# Tuning an antibody against purine-nucleoside phosphorylase

The target is a protein from Erysipelotrichaceae annotated as a purine-nucleoside phosphorylase. The site consists mostly of loops and short stretches of strand, mixing lysines and arginines with polar and aromatic residues.

Target sequence: MKIIVSACLLGVDCKYNGSNNRDERVIALGNDHELIPVCPEMEGGLPCPRIPCEICRGKILSKDGKDFTREYEMGAKLCLKKALDEKAELAILQPRSPSCGVDQIYDGTFSGQLIDGDGVFASMLKSHKIPVVKPNSISVVNDKILL

Starting antibody Fv: VH: DVQLQESGPSLVKPSQTLSLTCSVTGDSNTKHVWSWIRKFPGNRLEYMGYVDNENDADYNPSLKSRISITRDTSKNQYYLDLNSVTTEDTATYYCANGNLTYWGQGTLVTVSA VL: DIVLTQSPATLSVTPGNSVSLSCRASQSIYPDLHWYQQKSHESPRLLIKAAKELVSGIPSRFSGSGSGTDFTLSINSVETEDFGMYFCQQDYDEIKTFGGGTKLEIK

Predicted starting complex, target first:
């Protein structure tokens, strides 16, 4: 199976703070599947480390109100093109991220408050009918991923 | 306003699991992250991790192999389980909201034979 | 890991005098540094958020300053109720860290 994965889940130091979200369960899938790492924010030209952002009324803003919407959207489009070119069958994405969040995201107040919604990249993948899941939603039975 | 209160045993034996409950009252939102923090003897604070409304949690790497933070939305309660405790886990345990503006009163847990 | 180093560990002061408490971060985190007070048998109380913002209800004798990696909490004319522990905390990362604390005590 060809699987798009948020690169930070594979131990790549591409989080906004320069660290990663290494997840051994996700990494172990590489034994039986082809994992295709992506980082929409880095693909959009954002540095690492970088100012953390949340989605606020359709824009991606920092705490002090700087607008990074263009960078986030460009990175998501580039990662989507890669997913389509590779014919990815599934995406496993970092929860709550403004790019990669699935079904819920932070509300733009930087307070821990969540709302229903998808990150920019997760939304594009769903629009192109690529299944999108979080690491904790994965079940593996006999080396098969159950959705 | 939101109020938080920790509850659970005050004494736990080594090798057992420390289990605590955080009860949230007041204007609570079901879509929020909630945190656990502990204070060791000697006044060192350690952020333990948080959980969201879908039981997606993230943990301090130092605890990741033996910690679980979970939520029961129907009871508006959050739980901490810390496995395989030693005397070095003796601390006052606090629950707090996502940005640490509301804290519970804390509960002292002593790990002793 | 973002390490916060607080100094001094203990600060003895006569009420009425002014003090400054230091917090240094292992990397640039401005403005994501917050200051808490904790008195004996109490929970931590947020004093200053985002390096400089005084929280509603906190006396104006408390102030915060800093940039990049170096942060300061100042207490102008210390009062007897100000004695206790002071902690800095970063939320630049989702996994927060705290400084080791400064104990403010009566001289």
């Amino acid at each position: 199976m060809k699987i798009i994965v948020s690169a930070c889940l594979l131990g790549v130091d591409c989080k906004y703070n320069g660290s990663n979200n290494r997840d051994e369960r996700v990494i172990a899938l590489g034994n039986d599947h082809e994992l295709i790492p992506v980082c929409p924010e880095m693909e959009g030209g954002l540095p690492c480390p970088r100012i953390p952002c949340e989605i606020c009324r359709g824009k991606i803003l920092s705490k002090d109100g700087k607008d990074f919407t263009r960078e986030y959207e460009m990175g998501a489009k580039l990662c989507l093109k890669k997913a389509l070119d590779e014919k990815a069958e599934l995406a496993i994405l970092q929860p709550r991220s403004p790019s990669c969040g699935v079904d819920q995201i932070y509300d733009g107040t930087f307070s821990g408050q969540l709302i229903d919604g998808d990150g920019v990249f997760a939304s594009m993948l769903k629009s192109h009918k690529i299944p999108v899941v979080k690491p904790n939603s994965i079940s593996v039975v006999n080396d098969k991923i159950l959705l | 306003d939101v109020q938080l209160q920790e509850s659970g045993p005050s004494l736990v034996k080594p090798s057992q699991t420390l289990s605590l409950t955080c009860s949230v009252t007041g204007d609570s939102n079901t879509k929020h992250v909630w945190s656990w923090i502990r204070k060791f003897p000697g006044n060192r604070l350690e952020y333990m991790g948080y959980v969201d409304n879908e039981n997606d949690a993230d943990y301090n790497p130092s605890l990741k192999s033996r910690i679980s933070i979970t939520r029961d939305t129907s009871k508006n309660q959050y739980y901490l389980d810390l496995n395989s405790v030693t005397t070095e886990d003796t601390a006052t345990y606090y629950c707090a909201n996502g940005n640490l503006t509301y804290w519970g009163q804390g509960t002292l847990v002593t790990v002793s034979a | 890991d973002i390490v916060l180093t607080q100094s001094p560990a203990t600060l003895s002061v006569t009420p009425g005098n002014s003090v400054s408490l230091s917090c240094r971060a292992s990397q640039s985190i401005y403005p994501d540094l917050h200051w808490y007070q904790q008195k004996s048998h109490e929970s931590p109380r947020l004093l200053i958020k985002a390096a400089k913002e005084l929280v509603s209800g906190i006396p104006s004798r408390f102030s915060g300053s800093g940039s990049g990696t170096d942060f300061t909490l100042s207490i102008n004319s210390v009062e007897t109720e100000d004695f206790g522990m002071y902690f800095c905390q970063q939320d630049y990362d989702e996994i927060k860290t705290f400084g080791g604390g400064t104990k403010l005590e009566i001289k």

Numbering is sequential along each chain. All structures and outcomes here are computed predictions, not measurements.

## Round 1: heavy H to V at position 32, N to D at 99

Problem: Heavy H32 rests against target Q113, and heavy N99 against target S111. Is binding impaired by valine and aspartate here?

Solution: Yes, predicted binding is impaired. No reliable pose emerges to explain why.

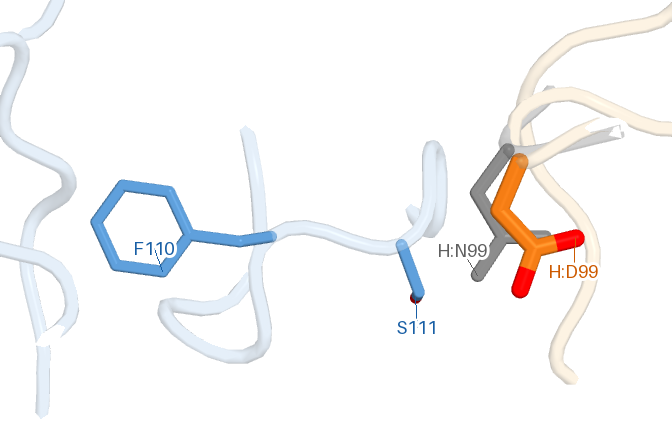
Heavy N to D at 99, overlaid on the earlier pose near target S111, with old side chain gray, new orange and target blue. In every panel, a dashed line is a polar contact in that particular model; some don't hold up in repeat predictions, and the text doesn't count them.

## Round 2: heavy N to S at position 29, E to S at 54

Problem: Heavy N29 hydrogen-bonds to target Q113, while heavy E54 touches target Q104 and salt-bridges K134. Would two serines be an upgrade?

Solution: No, a predicted downgrade, with the pose unresolved. Losing the salt bridge may hurt, but either change could be responsible.

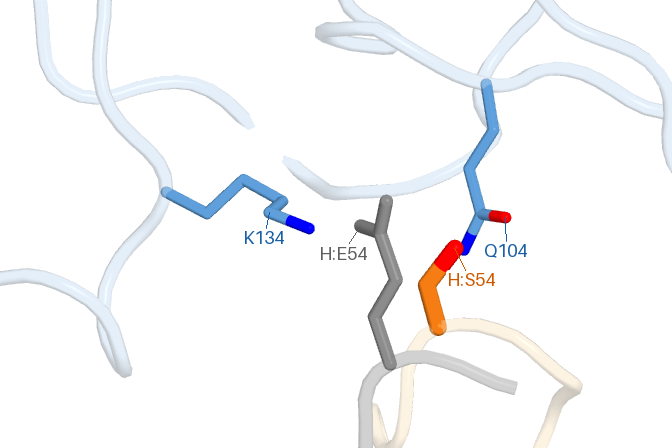
Heavy E to S at 54, overlaid near target Q104 and K134.

## Round 3: heavy D to E at position 52, light D to R at 32

Problem: Heavy D52 salt-bridges target R96 and hydrogen-bonds to Q104; light D32 pairs with target K63. With glutamate and arginine respectively, would binding remain the same?

Solution: No, it is expected to decrease. The geometry is uncertain, though arginine might repel target K63.

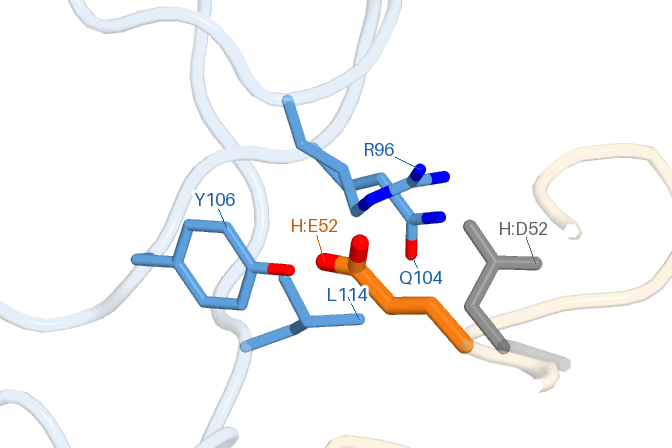
Heavy D to E at 52, overlaid near target R96 and Q104.

## Round 4: light Y to K at position 92

Problem: Light Y92 nestles against target Y16, N17 and P52, hydrogen-bonding to Y16 and the R50 backbone. Is binding impaired by lysine?

Solution: Yes, in the prediction, which yields no dependable pose. A flexible, charged chain probably cannot replace the ring's broad packing.

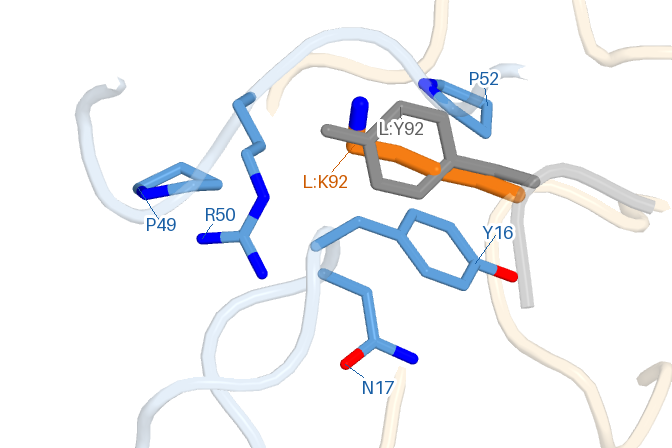
Light Y to K at 92, overlaid near target Y16, N17 and P52.

## Round 5: heavy D to H at position 56

Problem: Heavy D56 salt-bridges target K134 and hydrogen-bonds to N136. Suppose someone swaps in histidine. Is that an upgrade?

Solution: No, a computed downgrade. Its placement is unclear, but removing a negative charge beside lysine is a plausible cause.

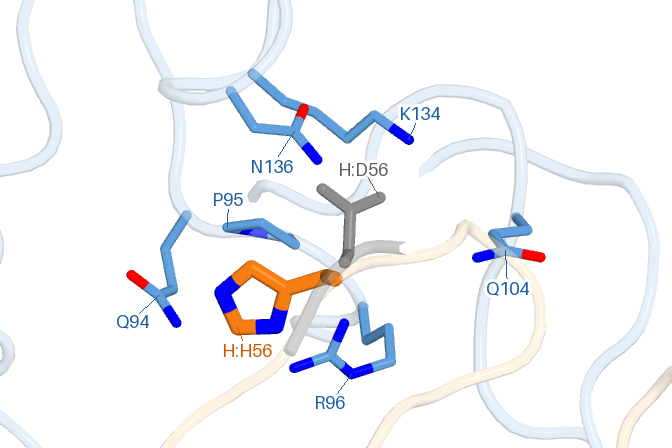
Heavy D to H at 56, overlaid near target K134 and N136.

## Round 6: heavy H to N at position 32

Problem: Heavy H32 leans on target Q113. If asparagine were the only difference from the running best, would binding remain the same?

Solution: No, modelled binding decreases, without a trustworthy pose. Asparagine may be too short to preserve that contact.

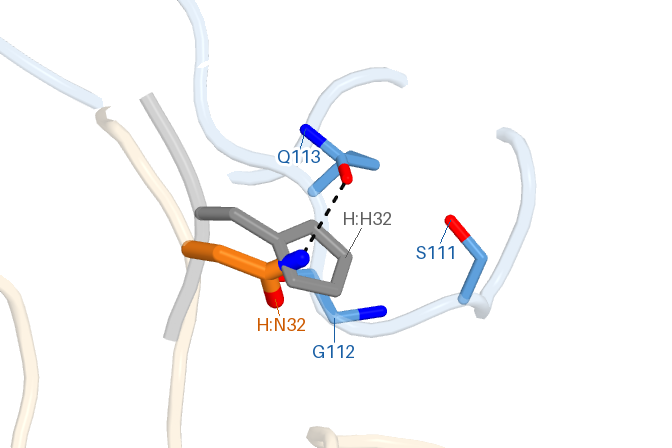
Heavy H to N at 32, near target Q113.

## Round 7: heavy D to S at position 52

Problem: Heavy D52 engages target R96 and Q104. Is binding impaired by serine?

Solution: Yes, predicted binding suffers. The new contacts are unknown, but neutral serine cannot form the salt bridge, which likely matters.

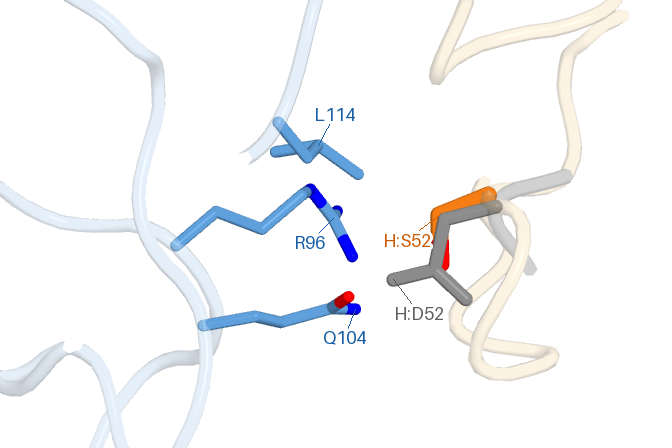
Heavy D to S at 52, overlaid near target R96 and Q104.

## Round 8: heavy H to R at position 32, N to D at 99

Problem: Heavy H32 and N99 contact target Q113 and S111 respectively. Would arginine and aspartate be an upgrade?

Solution: Yes, a predicted upgrade, and both changes carry forward. Heavy R32 only grazes target G112 through L114, while heavy D99 sits against target S111 and adds a backbone-to-backbone hydrogen bond. Elsewhere, light Y92 gains a hydrogen bond, heavy K64 loses one, and heavy D56 loses its salt bridge. The same aspartate fares worse with valine in round 1, so heavy position 32 seems to matter, though neither change earns sole credit.

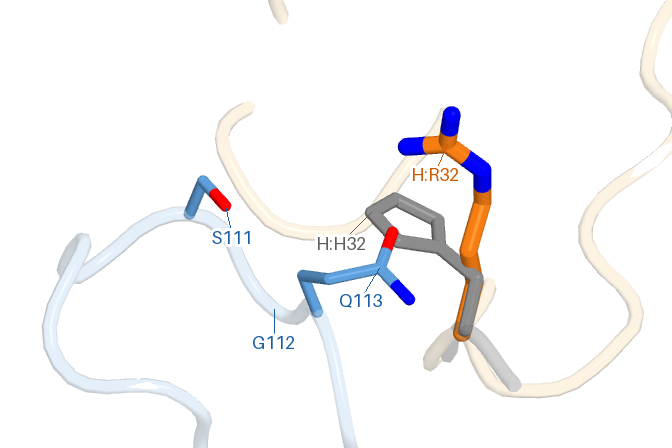
Heavy H to R at 32, near target G112 and Q113.

## Round 9: heavy G to E at position 98

Problem: Heavy G98 brushes target S111 and G112. With glutamate as the only difference, would binding remain the same?

Solution: No, predicted binding falls sharply, and no convincing pose remains. A long, charged side chain may not fit beside this loop.

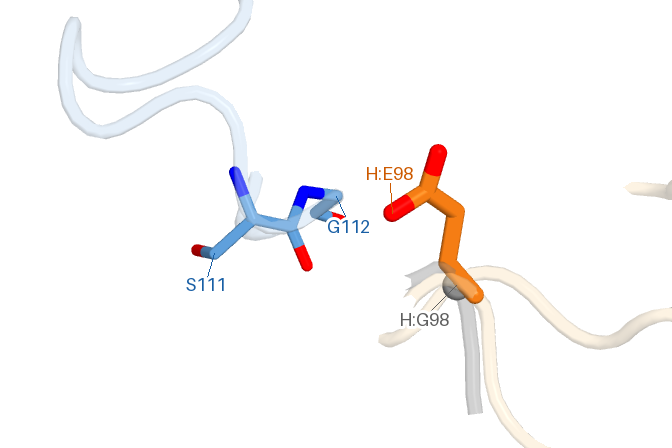
Heavy G to E at 98, near target S111 and G112.

## Round 10: heavy V to I at position 33

Problem: Heavy V33 touches target Y106 and G112, sharing a backbone hydrogen bond with G112. Is binding impaired by isoleucine?

Solution: Not at all; predicted binding is enhanced, and isoleucine joins the running best. Those contacts persist, while heavy D56 regains target K134 and loses its bond to N136. The extra carbon perhaps fills space better.

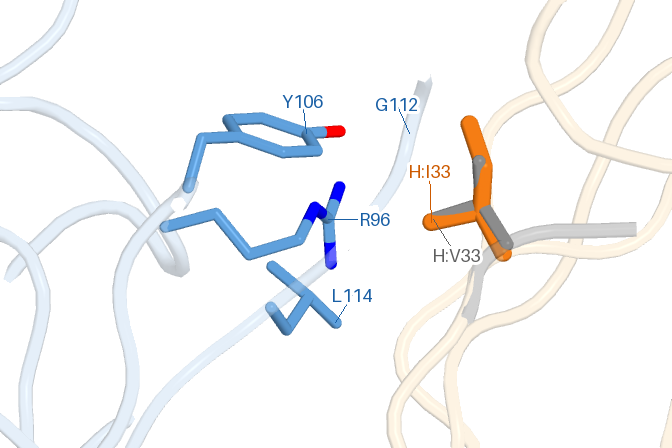
Heavy V to I at 33, near target Y106 and G112.

## Round 11: heavy G to N at position 98, light E to D at 94

Problem: Heavy G98 skims target S111 and G112; light E94 hydrogen-bonds to target Y16 and Y106. Would asparagine and aspartate be an upgrade?

Solution: No, the prediction is more of a wash, and neither is kept. Light D94 trades target Y106 for a salt bridge with K15. Heavy N98 stays peripheral, but heavy K31 and I33 lose backbone hydrogen bonds. Gains and losses may cancel.

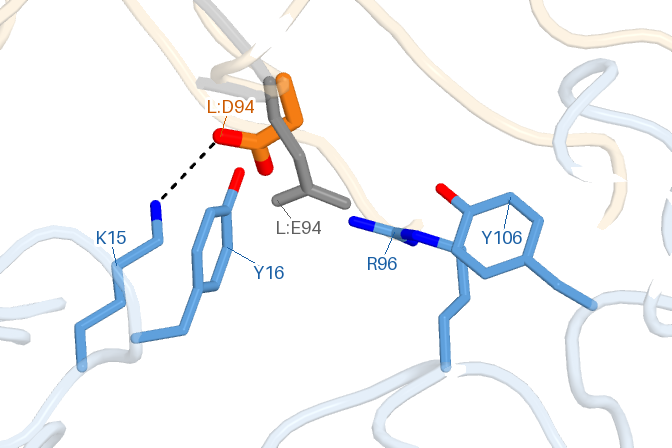
Light E to D at 94, near target K15, Y16 and Y106.

## Round 12: heavy D to A at position 99

Problem: Heavy D99 lies against target S111, bonding backbone to backbone. With alanine instead, would binding remain the same?

Solution: No, computed binding decreases. Alanine keeps the packing but loses the bond, suggesting that aspartate helps position the backbone.

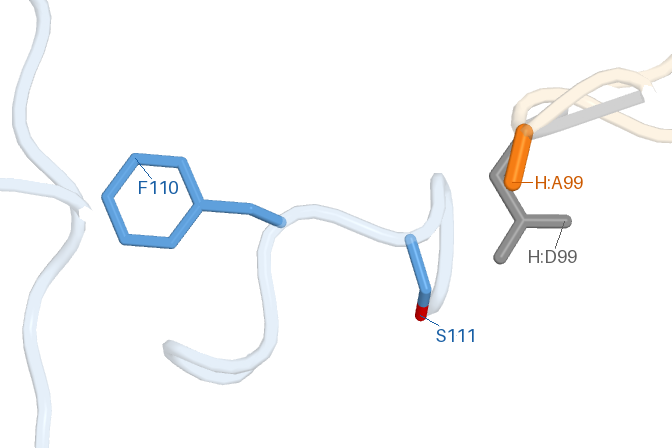
Heavy D to A at 99, near target F110 and S111.

## Round 13: heavy N to G at position 55, G to N at 98

Problem: The heavy N55 backbone hydrogen-bonds to target N136, and heavy G98 lightly contacts target S111 and G112. Is binding impaired by glycine and asparagine?

Solution: Yes, modelled binding is impaired. Heavy G55 loses that bond, heavy N98 adds little, and heavy K31 and I33 again lose backbone bonds. Asparagine, shared with round 11, may disturb them, though it is never tested alone.

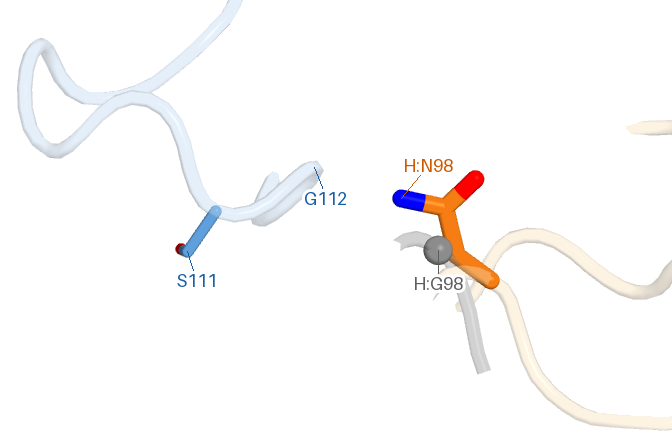
Heavy G to N at 98, near target S111 and G112.

## Round 14: light D to L at position 32

Problem: Light D32 salt-bridges target K63. Suppose leucine replaces it. Is that an upgrade?

Solution: Yes, a predicted upgrade, and it is kept. Leucine settles against target P52 and K63, while light E94 loses its bond to target Y106. Proline's ring and lysine's hydrocarbon stem probably suit a nonpolar neighbor, especially as light D91 still pairs with the lysine's charge.

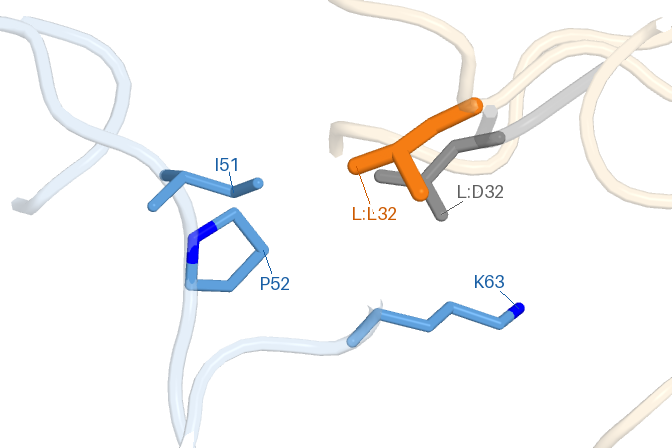
Light D to L at 32, near target P52 and K63.

## Round 15: heavy I to E at position 33, W to R at 34

Problem: Heavy I33 touches and backbone-bonds to target G112; heavy W34 makes no consistent target contact. With glutamate and arginine, would binding remain the same?

Solution: Yes, predicted binding stays about level, so the running best stands. Heavy E33 retains target G112, salt-bridges R96 and hydrogen-bonds to Y106, while heavy R34 remains uninvolved. Contacts lost by heavy K31, Y50 and D56 may offset the gains.

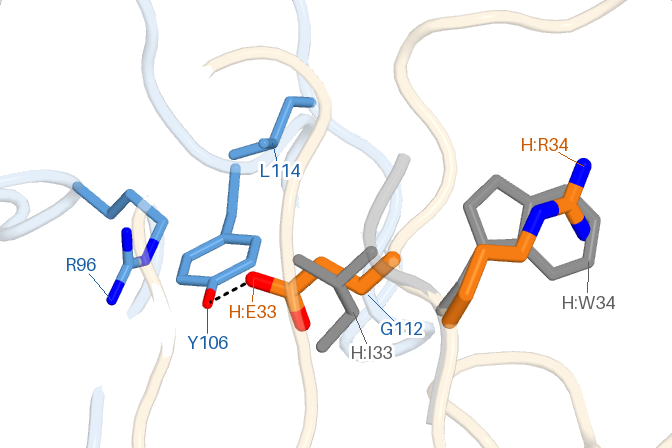
Heavy I to E at 33 and W to R at 34, with target R96, Y106 and G112.

## What this target wants

The overall best comes from round 14 and carries heavy R32, I33 and D99 plus light L32. It is predicted to bind far better than the start, with moderate confidence in its interface.

Final sequence: VH: DVQLQESGPSLVKPSQTLSLTCSVTGDSNTKRIWSWIRKFPGNRLEYMGYVDNENDADYNPSLKSRISITRDTSKNQYYLDLNSVTTEDTATYYCANGDLTYWGQGTLVTVSA VL: DIVLTQSPATLSVTPGNSVSLSCRASQSIYPLLHWYQQKSHESPRLLIKAAKELVSGIPSRFSGSGSGTDFTLSINSVETEDFGMYFCQQDYDEIKTFGGGTKLEIK

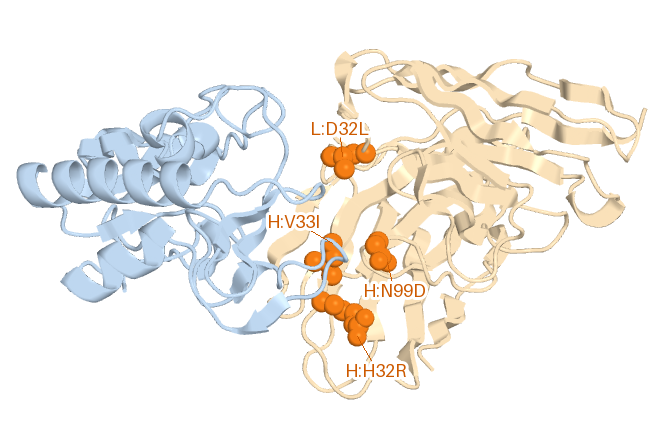
The final complex, target pale blue and binder pale orange, with changed side chains as orange spheres.

The predictions favor acidic side chains facing target R96 and K134: aspartate at heavy 52 and 56, and possibly glutamate at 54. Along target S111 to L114, they favor backbone hydrogen bonds from heavy 31, 33 and 99, with isoleucine at 33 and arginine at 32 accompanying aspartate at 99. Around target P52, they favor aromatic tyrosine at light 92 and nonpolar leucine at light 32.

They disfavor removing those acids, asparagine at heavy 32, lysine at light 92 and especially glutamate at heavy 98. An added salt bridge need not improve predicted binding when established contacts are lost alongside it.